The binder covers a long stretch of a KilA-N DNA-binding domain-containing protein from Bacillales. This surface runs from a largely hydrophobic patch of loops and helix onto a helical face where nonpolar side chains lie between charged ones. The binder is a 68-residue minibinder with two helices joined by a loop. All structures and binding verdicts here come from computation, not experiment.

Target sequence: MRELQEREIIEHNDIRVLTTAQLAESLNTKSGIINRNFQRNKEQFREGVHYFSLTGEELKQFKASRQNDVTLKYVSVLYLWTEAGAWMHAKHLKTDKARTAMNALIANYFNASRQPRYEALPINVERILEIERKVEWLEQRLREVTLHSGEQLRVRKAVAARVYELSELPGAKPKSVLFRELYAALKERYQVGSYRDIKQYQLQDALRFIEKWEGFK

Starting binder: MTNKEKILEWMLEQNEKQLERLKKAYRIAKSTGGQEELAEFAQELIKEVRGDIKIIRENLEKLKKERQ

A model of the two together, with the target as the first chain:
Amino acid sequence: MRELQEREIIEHNDIRVLTTAQLAESLNTKSGIINRNFQRNKEQFREGVHYFSLTGEELKQFKASRQNDVTLKYVSVLYLWTEAGAWMHAKHLKTDKARTAMNALIANYFNASRQPRYEALPINVERILEIERKVEWLEQRLREVTLHSGEQLRVRKAVAARVYELSELPGAKPKSVLFRELYAALKERYQVGSYRDIKQYQLQDALRFIEKWEGFK
Amino acid sequence: MTNKEKILEWMLEQNEKQLERLKKAYRIAKSTGGQEELAEFAQELIKEVRGDIKIIRENLEKLKKERQ
């Protein structure tokens, strides 16, 4: 029980929320970084979806219920972050630490108890995040795939076409030398031991490189 | 616009972005030899996301009618 609720539980409009300080701590970052990311990306955040802003009377009432929280004494605007808001901040941080922390935050704070006061939506934020993780996994898997046989053939044909084109210029090196040099250039550019190890996402760049390759130095 | 509508519109935007990324991933997997499992995974996710989009759009339409 204590491990599931290590931080103060805050609710606003019957929705579980976090202050900026709580969110920063939960995501292993600083409040200043959260504030900066919000200001730099403000058009991506929507009040009522990602955050609530408390000022004036609402803020006074919030402070009154938390008399012992000295961090609120000088605050004129307080942001309360929803699950969707926390997710947006975690996404902008772009670190594995933030992504892992966000998963734990969903499990241990936002979903730790069933929250009947959450608005009954046919699809919830957790569903969006589940799909996002699967899409990211799929994209990463495809980026790691090396050239298949048909793509390897495309590279070989492009190399041959460029070598023959260059061999027709006055003073051209022998074709055998041009082939060796162009394959070496490919291996150096993509840091591979064979052109077969070029990744599929690199194929178009490789074909452009071959087409524009003007020979050694 | 109600908070519920704002949340559903944001979710719809996320689903639409996810759908476009999945369609691209599917095309890459289909054009890549030996990646049928990844292509099937992408296709199943496309079906799921299209279903979610349909549900969200229907609920948005309902909420807009209730405001009028």

Each step mutates the running best, initially the starting binder, and its mutations are carried forward only if the prediction improves.

Is W10Y positive, negative or null for affinity?

Null, most likely, by the prediction. In the binder's first helix, W10 lies against target V49, H50, A84, W87 and M88 and hydrogen-bonds to H50. The smaller tyrosine keeps only the packing with V49 and H50, which may be enough for an aromatic ring here. W10 stays.

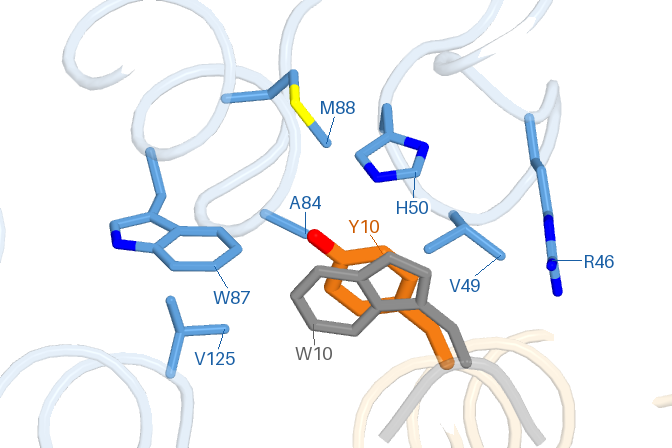
W10Y beside target V49, H50, A84, W87 and M88, with the old side chain gray, the new one orange and target residues blue. Throughout, dashed lines are the polar contacts of just the one model drawn; the text counts only contacts that most of the models share.

Does the K6Y, V49Y and I55Y variant lose or gain affinity relative to the running best?

It is predicted to lose a great deal. Beforehand, binder K6 grazes target E47 and V49, while binder V49 and I55, in the second helix, meet target I131 and I123 respectively. The variant cannot be placed reliably, so its contacts are unknown. Bulky rings may crowd the interface, but no single tyrosine can be blamed.

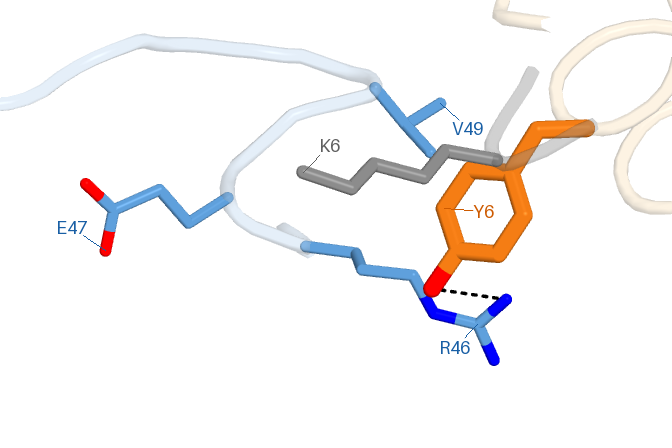
K6Y with target R46, E47 and V49.

How would you characterise the impact of N3A on the bound state?

The modelled bound state is about as stable as before. Near the start of the first helix, N3 only brushes target G48 and F52, and alanine brushes target I15 instead. This edge position seems to contribute little, and the mutation is dropped.

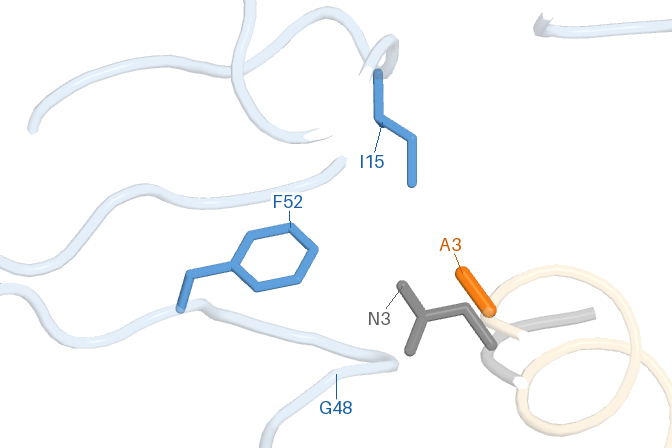
N3A with target I15, G48 and F52.

How does N59V rate for affinity?

It is predicted to be neutral. Asparagine and valine, late in the second helix, both make only glancing contact with target P122. A small hydrophobic side chain apparently buries little extra surface here.

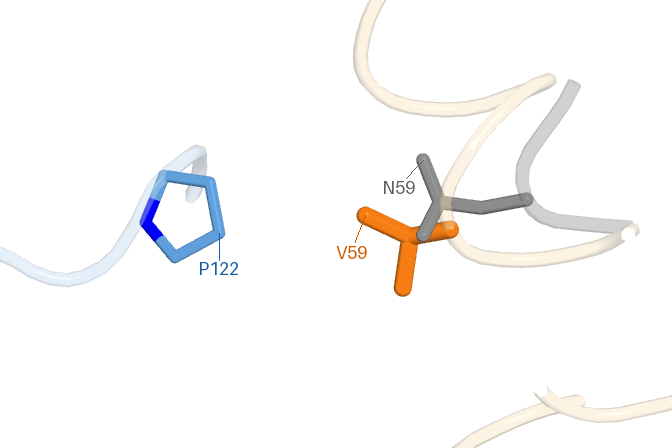
N59V with target P122.

Could you tell me whether M11Q, Q18M and I55H together lose or gain affinity?

Neither, as computed. Binder Q11 retains methionine's contacts with target I123 and I128 but gives up N124 and V125. Binder M18 replaces hydrogen bonds to target E132 and the I128 backbone with packing, while H55 loosens the contact with target I123. Gains and losses may cancel, and the starting binder remains the running best.

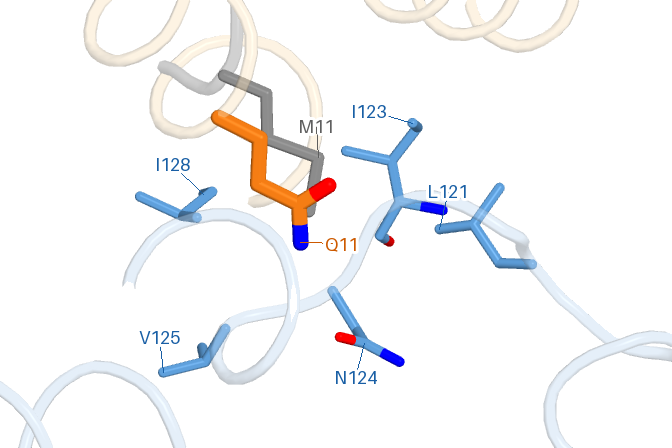
M11Q with target I123, N124, V125 and I128.

What do L8F, Q14L and V49T do to the bound state?

Its predicted stability is essentially unaltered. Binder F8 reaches target L121, where leucine only skimmed P122, and L14 rests on target I128 as glutamine did. Binder T49, more polar than valine, nearly loses target I131. New burial in one place may offset looser packing in another.

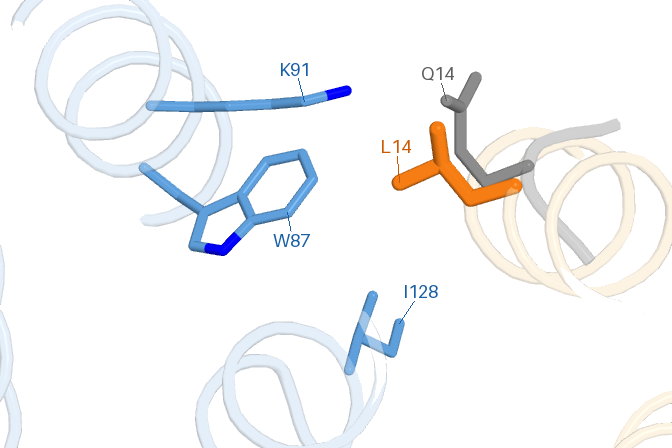
Q14L with target W87, K91 and I128.

Are I7N, E13Q and I56W together positive, negative or null for affinity?

Null in the model, although the binder shifts position. Binder N7 gives up isoleucine's packing with target V49 and L121, Q13 loses the salt bridge to target R46, and W56 has no lasting contact where isoleucine met target I123. Binder W10 picks up target I128, but the contacts do not really explain why the losses cost so little.

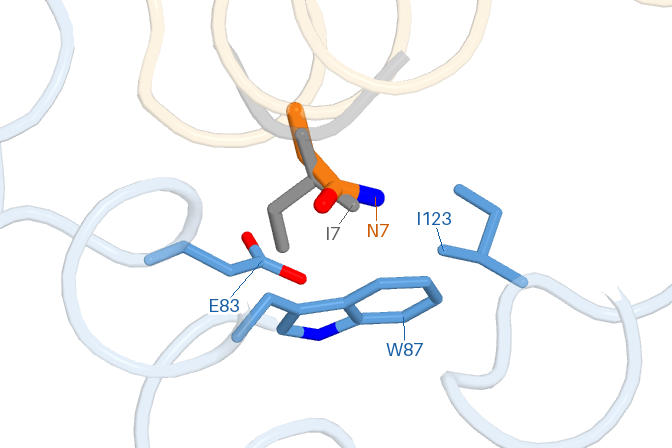
I7N with target E83, W87 and I123, the old binder laid onto the new pose.

Does T32Q lose or gain affinity against the running best?

Neither gain nor loss is predicted. In the binder's loop, T32 touches and hydrogen-bonds to target Q200. Glutamine keeps the contact without the bond, suggesting that this peripheral bond is worth little, perhaps because water can replace it.

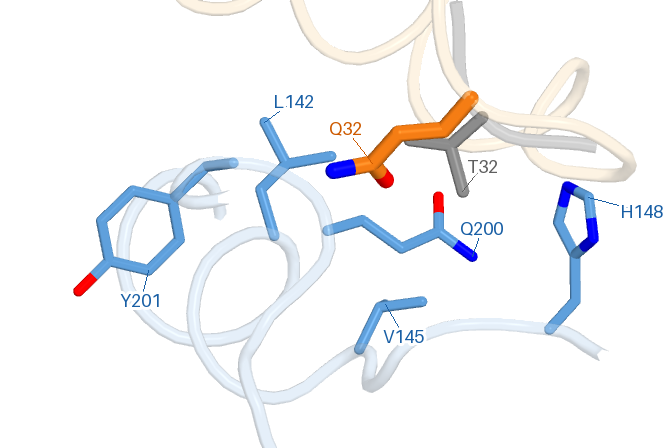
T32Q with target V145, H148 and Q200.

How does I7L affect the bound state?

The modelled bound state is stabilised, and I7L enters the running best. Isoleucine sits against target V49 and L121, whereas leucine only grazes V49 and V125; nearby, binder N3 settles against target G48. These contacts do not clearly explain the gain. Leucine generally suits a helix better than beta-branched isoleucine, which may help seat this end of the binder.

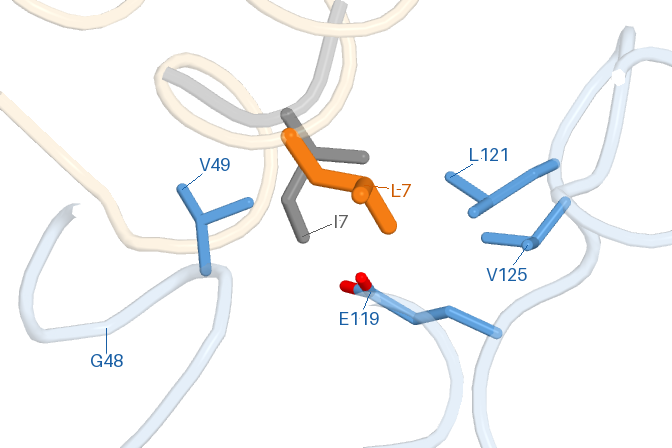
I7L with target G48, V49, L121 and V125.

How would you rate M11Y, Q18L and I56L for affinity?

The prediction is null. Binder Y11 keeps methionine's contacts with target I123, N124 and I128 and adds L121 and V125. Binder L18 lies against target I131 and E132 without glutamine's hydrogen bonds, and L56 meets target I123 as isoleucine did. Wider packing may balance the lost bonds, and none of these mutations is kept.

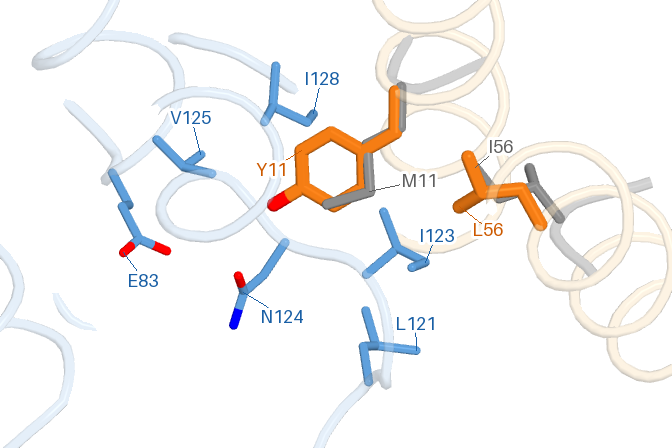
M11Y and I56L with target L121, I123, N124, V125 and I128.

Is affinity lost or gained with K6V, E13L and D52V?

Predicted affinity is lost. Binder V6 no longer reaches target V49, and L13 cannot form glutamate's salt bridge with target R46. Binder V52 still touches target I123 but loses the salt bridge to R127, and binder W10 loses its hydrogen bond to target H50. Leaving both arginines with less charge compensation is a plausible cause, though the mutations are not tested separately.

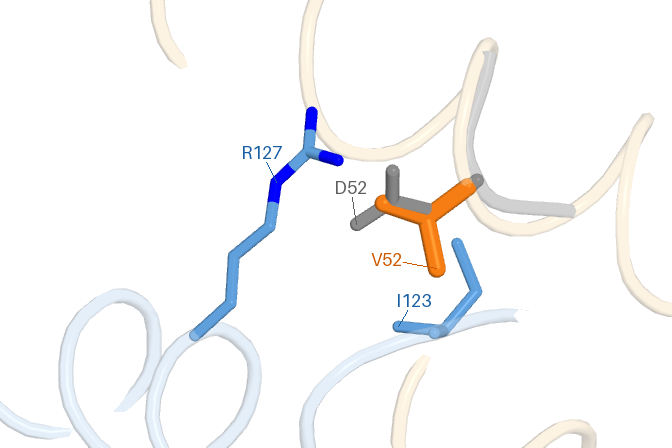
D52V with target I123 and R127, the old binder laid onto the new pose.

What is the impact of W10H, M11S and N59I on the bound state?

It is destabilised in the model. Histidine makes no lasting contact with the patch that W10 covers, and serine scarcely reaches target I123 and I128, against which M11 rests. Binder E13 also loses its salt bridge to target R46. Binder I59 gains target L121, apparently too little to make up for shrinking two large neighbouring side chains.

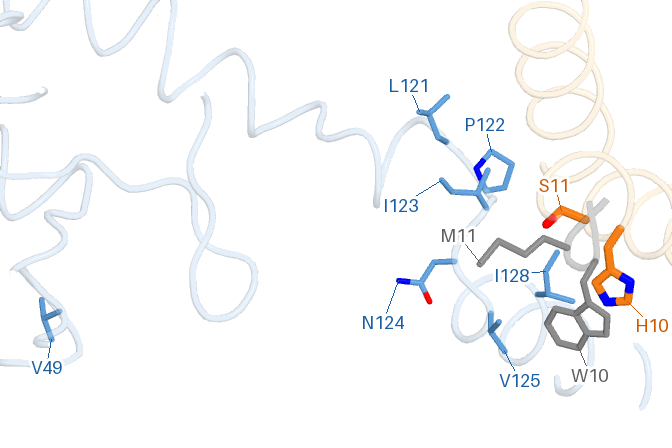
W10H and M11S with target V49, I123, N124 and I128.

Do W10V, Q18V and G33N rate as positive, negative or null for affinity?

Negative, according to the prediction. Binder V10 keeps much of tryptophan's patch but loses target V49 and the H50 hydrogen bond. Binder V18 loses glutamine's hydrogen bonds and only skims the target helix, while N33, in the loop, loses glycine's faint contact with target H148. Binder M11 also trades target I123 and N124 for W87, so the short valines may change how the first helix sits.

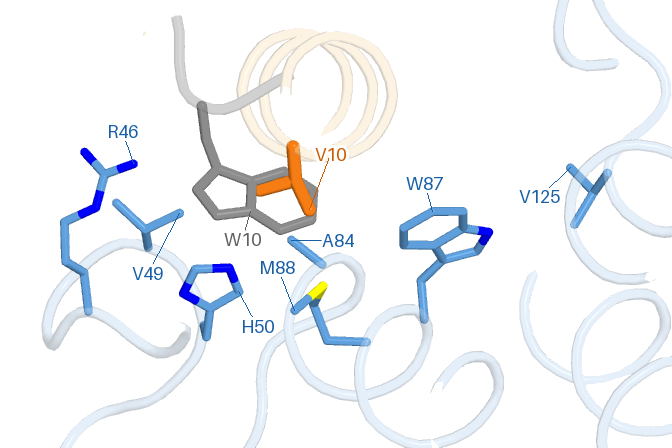
W10V with target V49, H50, A84, W87 and M88.

Could you say whether R21H, F41Y and N59F lose or gain affinity?

They gain predicted affinity, and all three join I7L in the running best. Binder H21 exchanges arginine's salt bridges with target E132 and E139, and its contact with V135, for packing and a hydrogen bond with E139. Binder Y41 keeps target W137 but loses K134 and L138. Binder F59 lies against target P122, which asparagine hardly reached, and binder L7 now engages target V49 and L121. Aromatic rings pair well with proline, which could explain the contrast with N59V, but the credit belongs to the set.

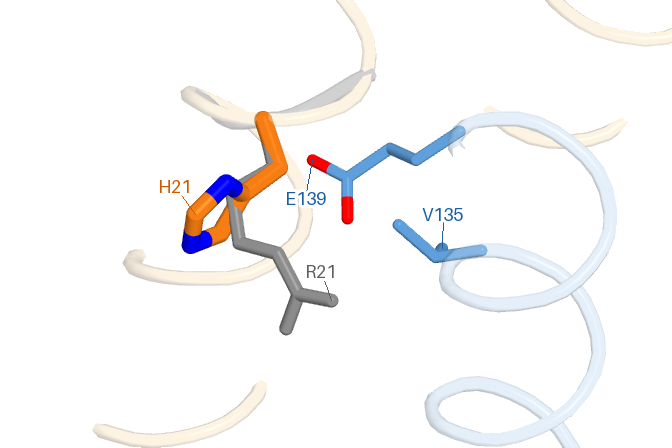
R21H with target V135 and E139, the old binder laid onto the new pose.

How does the bound state respond to E13M, I28L and A29G?

It is predicted to be destabilised. Binder M13 merely brushes target R46, where glutamate forms a salt bridge. Binder L28 improves the contact with target L142, which position 29 only grazes as either alanine or glycine. The lost charge pair and glycine's tendency to loosen a helix may outweigh the added packing.

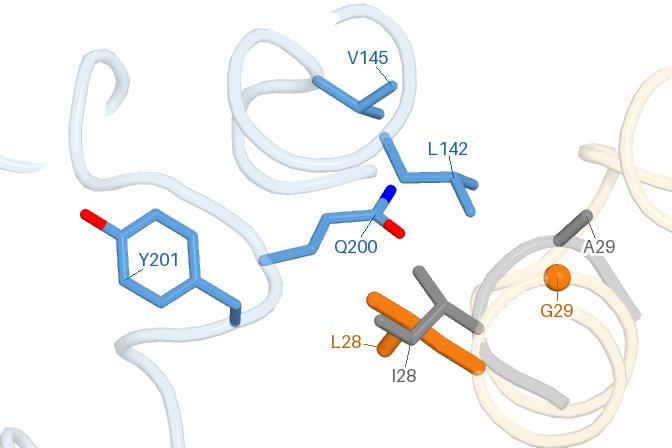
I28L and A29G with target L142, V145 and Q200.

Is L7W positive, negative or null for affinity?

Strongly negative, as computed. Leucine rests against target V49 and L121; tryptophan keeps L121, leaves V49 and reaches E83, A84 and V125. Binder M11 loses target V125. The large ring may crowd its neighbours or shield acidic E83 from water, so touching more of the target need not mean a better fit.

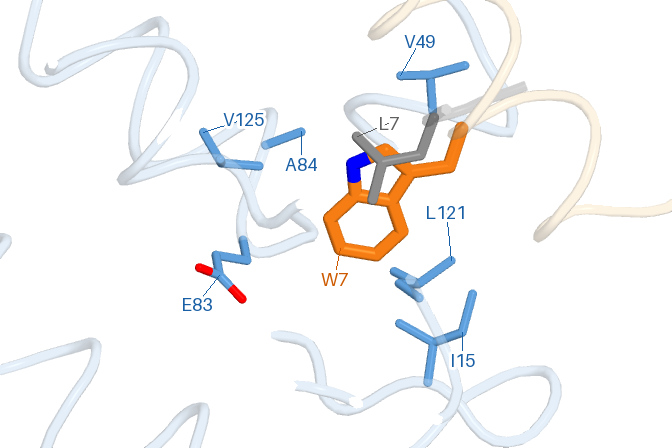
L7W with target V49, E83, A84, L121 and V125.

Does M11Y alone lose or gain affinity relative to the running best?

It loses predicted affinity by a wide margin. Tyrosine meets target I123, N124, V125 and I128 just as methionine does, so its own contacts do not explain the drop. Binder L7 loses target V49, and binder W10 leaves target I128 while regaining A84 and the H50 hydrogen bond. M11Y was tolerated alongside Q18L and I56L, before H21, Y41 and F59 arrived, so the fit of this rigid ring probably depends on the rest of the binder.

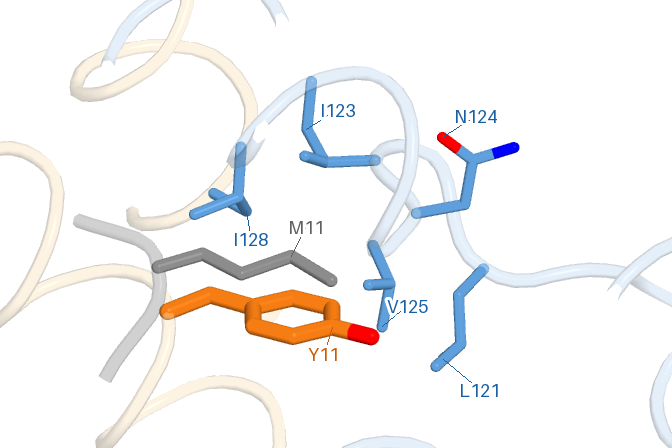
M11Y with target L121, I123, N124, V125 and I128.

Which design is best overall?

It carries I7L, R21H, F41Y and N59F. It is predicted to bind far better than the starting binder, and its interface is modelled with confidence.

Final binder: MTNKEKLLEWMLEQNEKQLEHLKKAYRIAKSTGGQEELAEYAQELIKEVRGDIKIIREFLEKLKKERQ

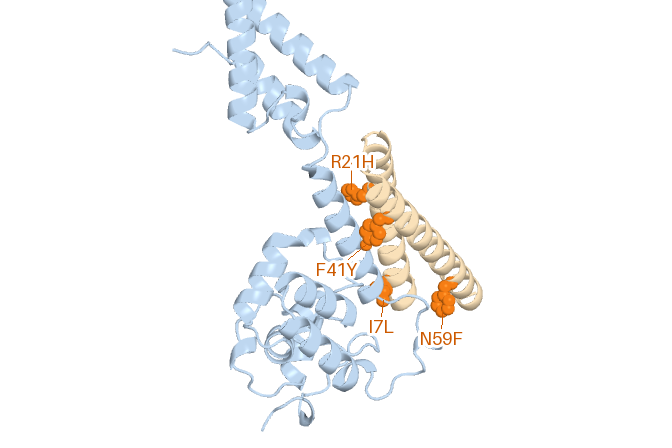
The final complex, with the target pale blue, the binder pale orange and the side chains changed by I7L, R21H, F41Y and N59F as orange spheres.

What does this target want from a binder?

The predictions favor a hydrophobic cluster of well-matched sizes on the first helix. This means leucine at 7 against target V49 and L121, a large aromatic at 10 against target V49 and H50, and flexible methionine at 11 against target I123, V125 and I128. Further along, binder L22, A25, L38, L45 and V49 supply nonpolar packing along the target helix, although most of these positions are untested. The predictions also favor H21, Y41 and F59 as a group, facing target E139, W137 and P122 respectively.

Acidic side chains appear worth keeping opposite the target's arginines: binder E13 for R46, and binder E48 and D52 for R127. That evidence comes from combined mutations, and one set containing E13Q is tolerated.

The predictions most clearly disfavor tryptophan at 7 and, in the final design, tyrosine at 11. They also go against combinations that put tyrosines at 6, 49 and 55, shrink W10 to histidine or valine, or replace the salt-bridging acids with hydrophobic residues.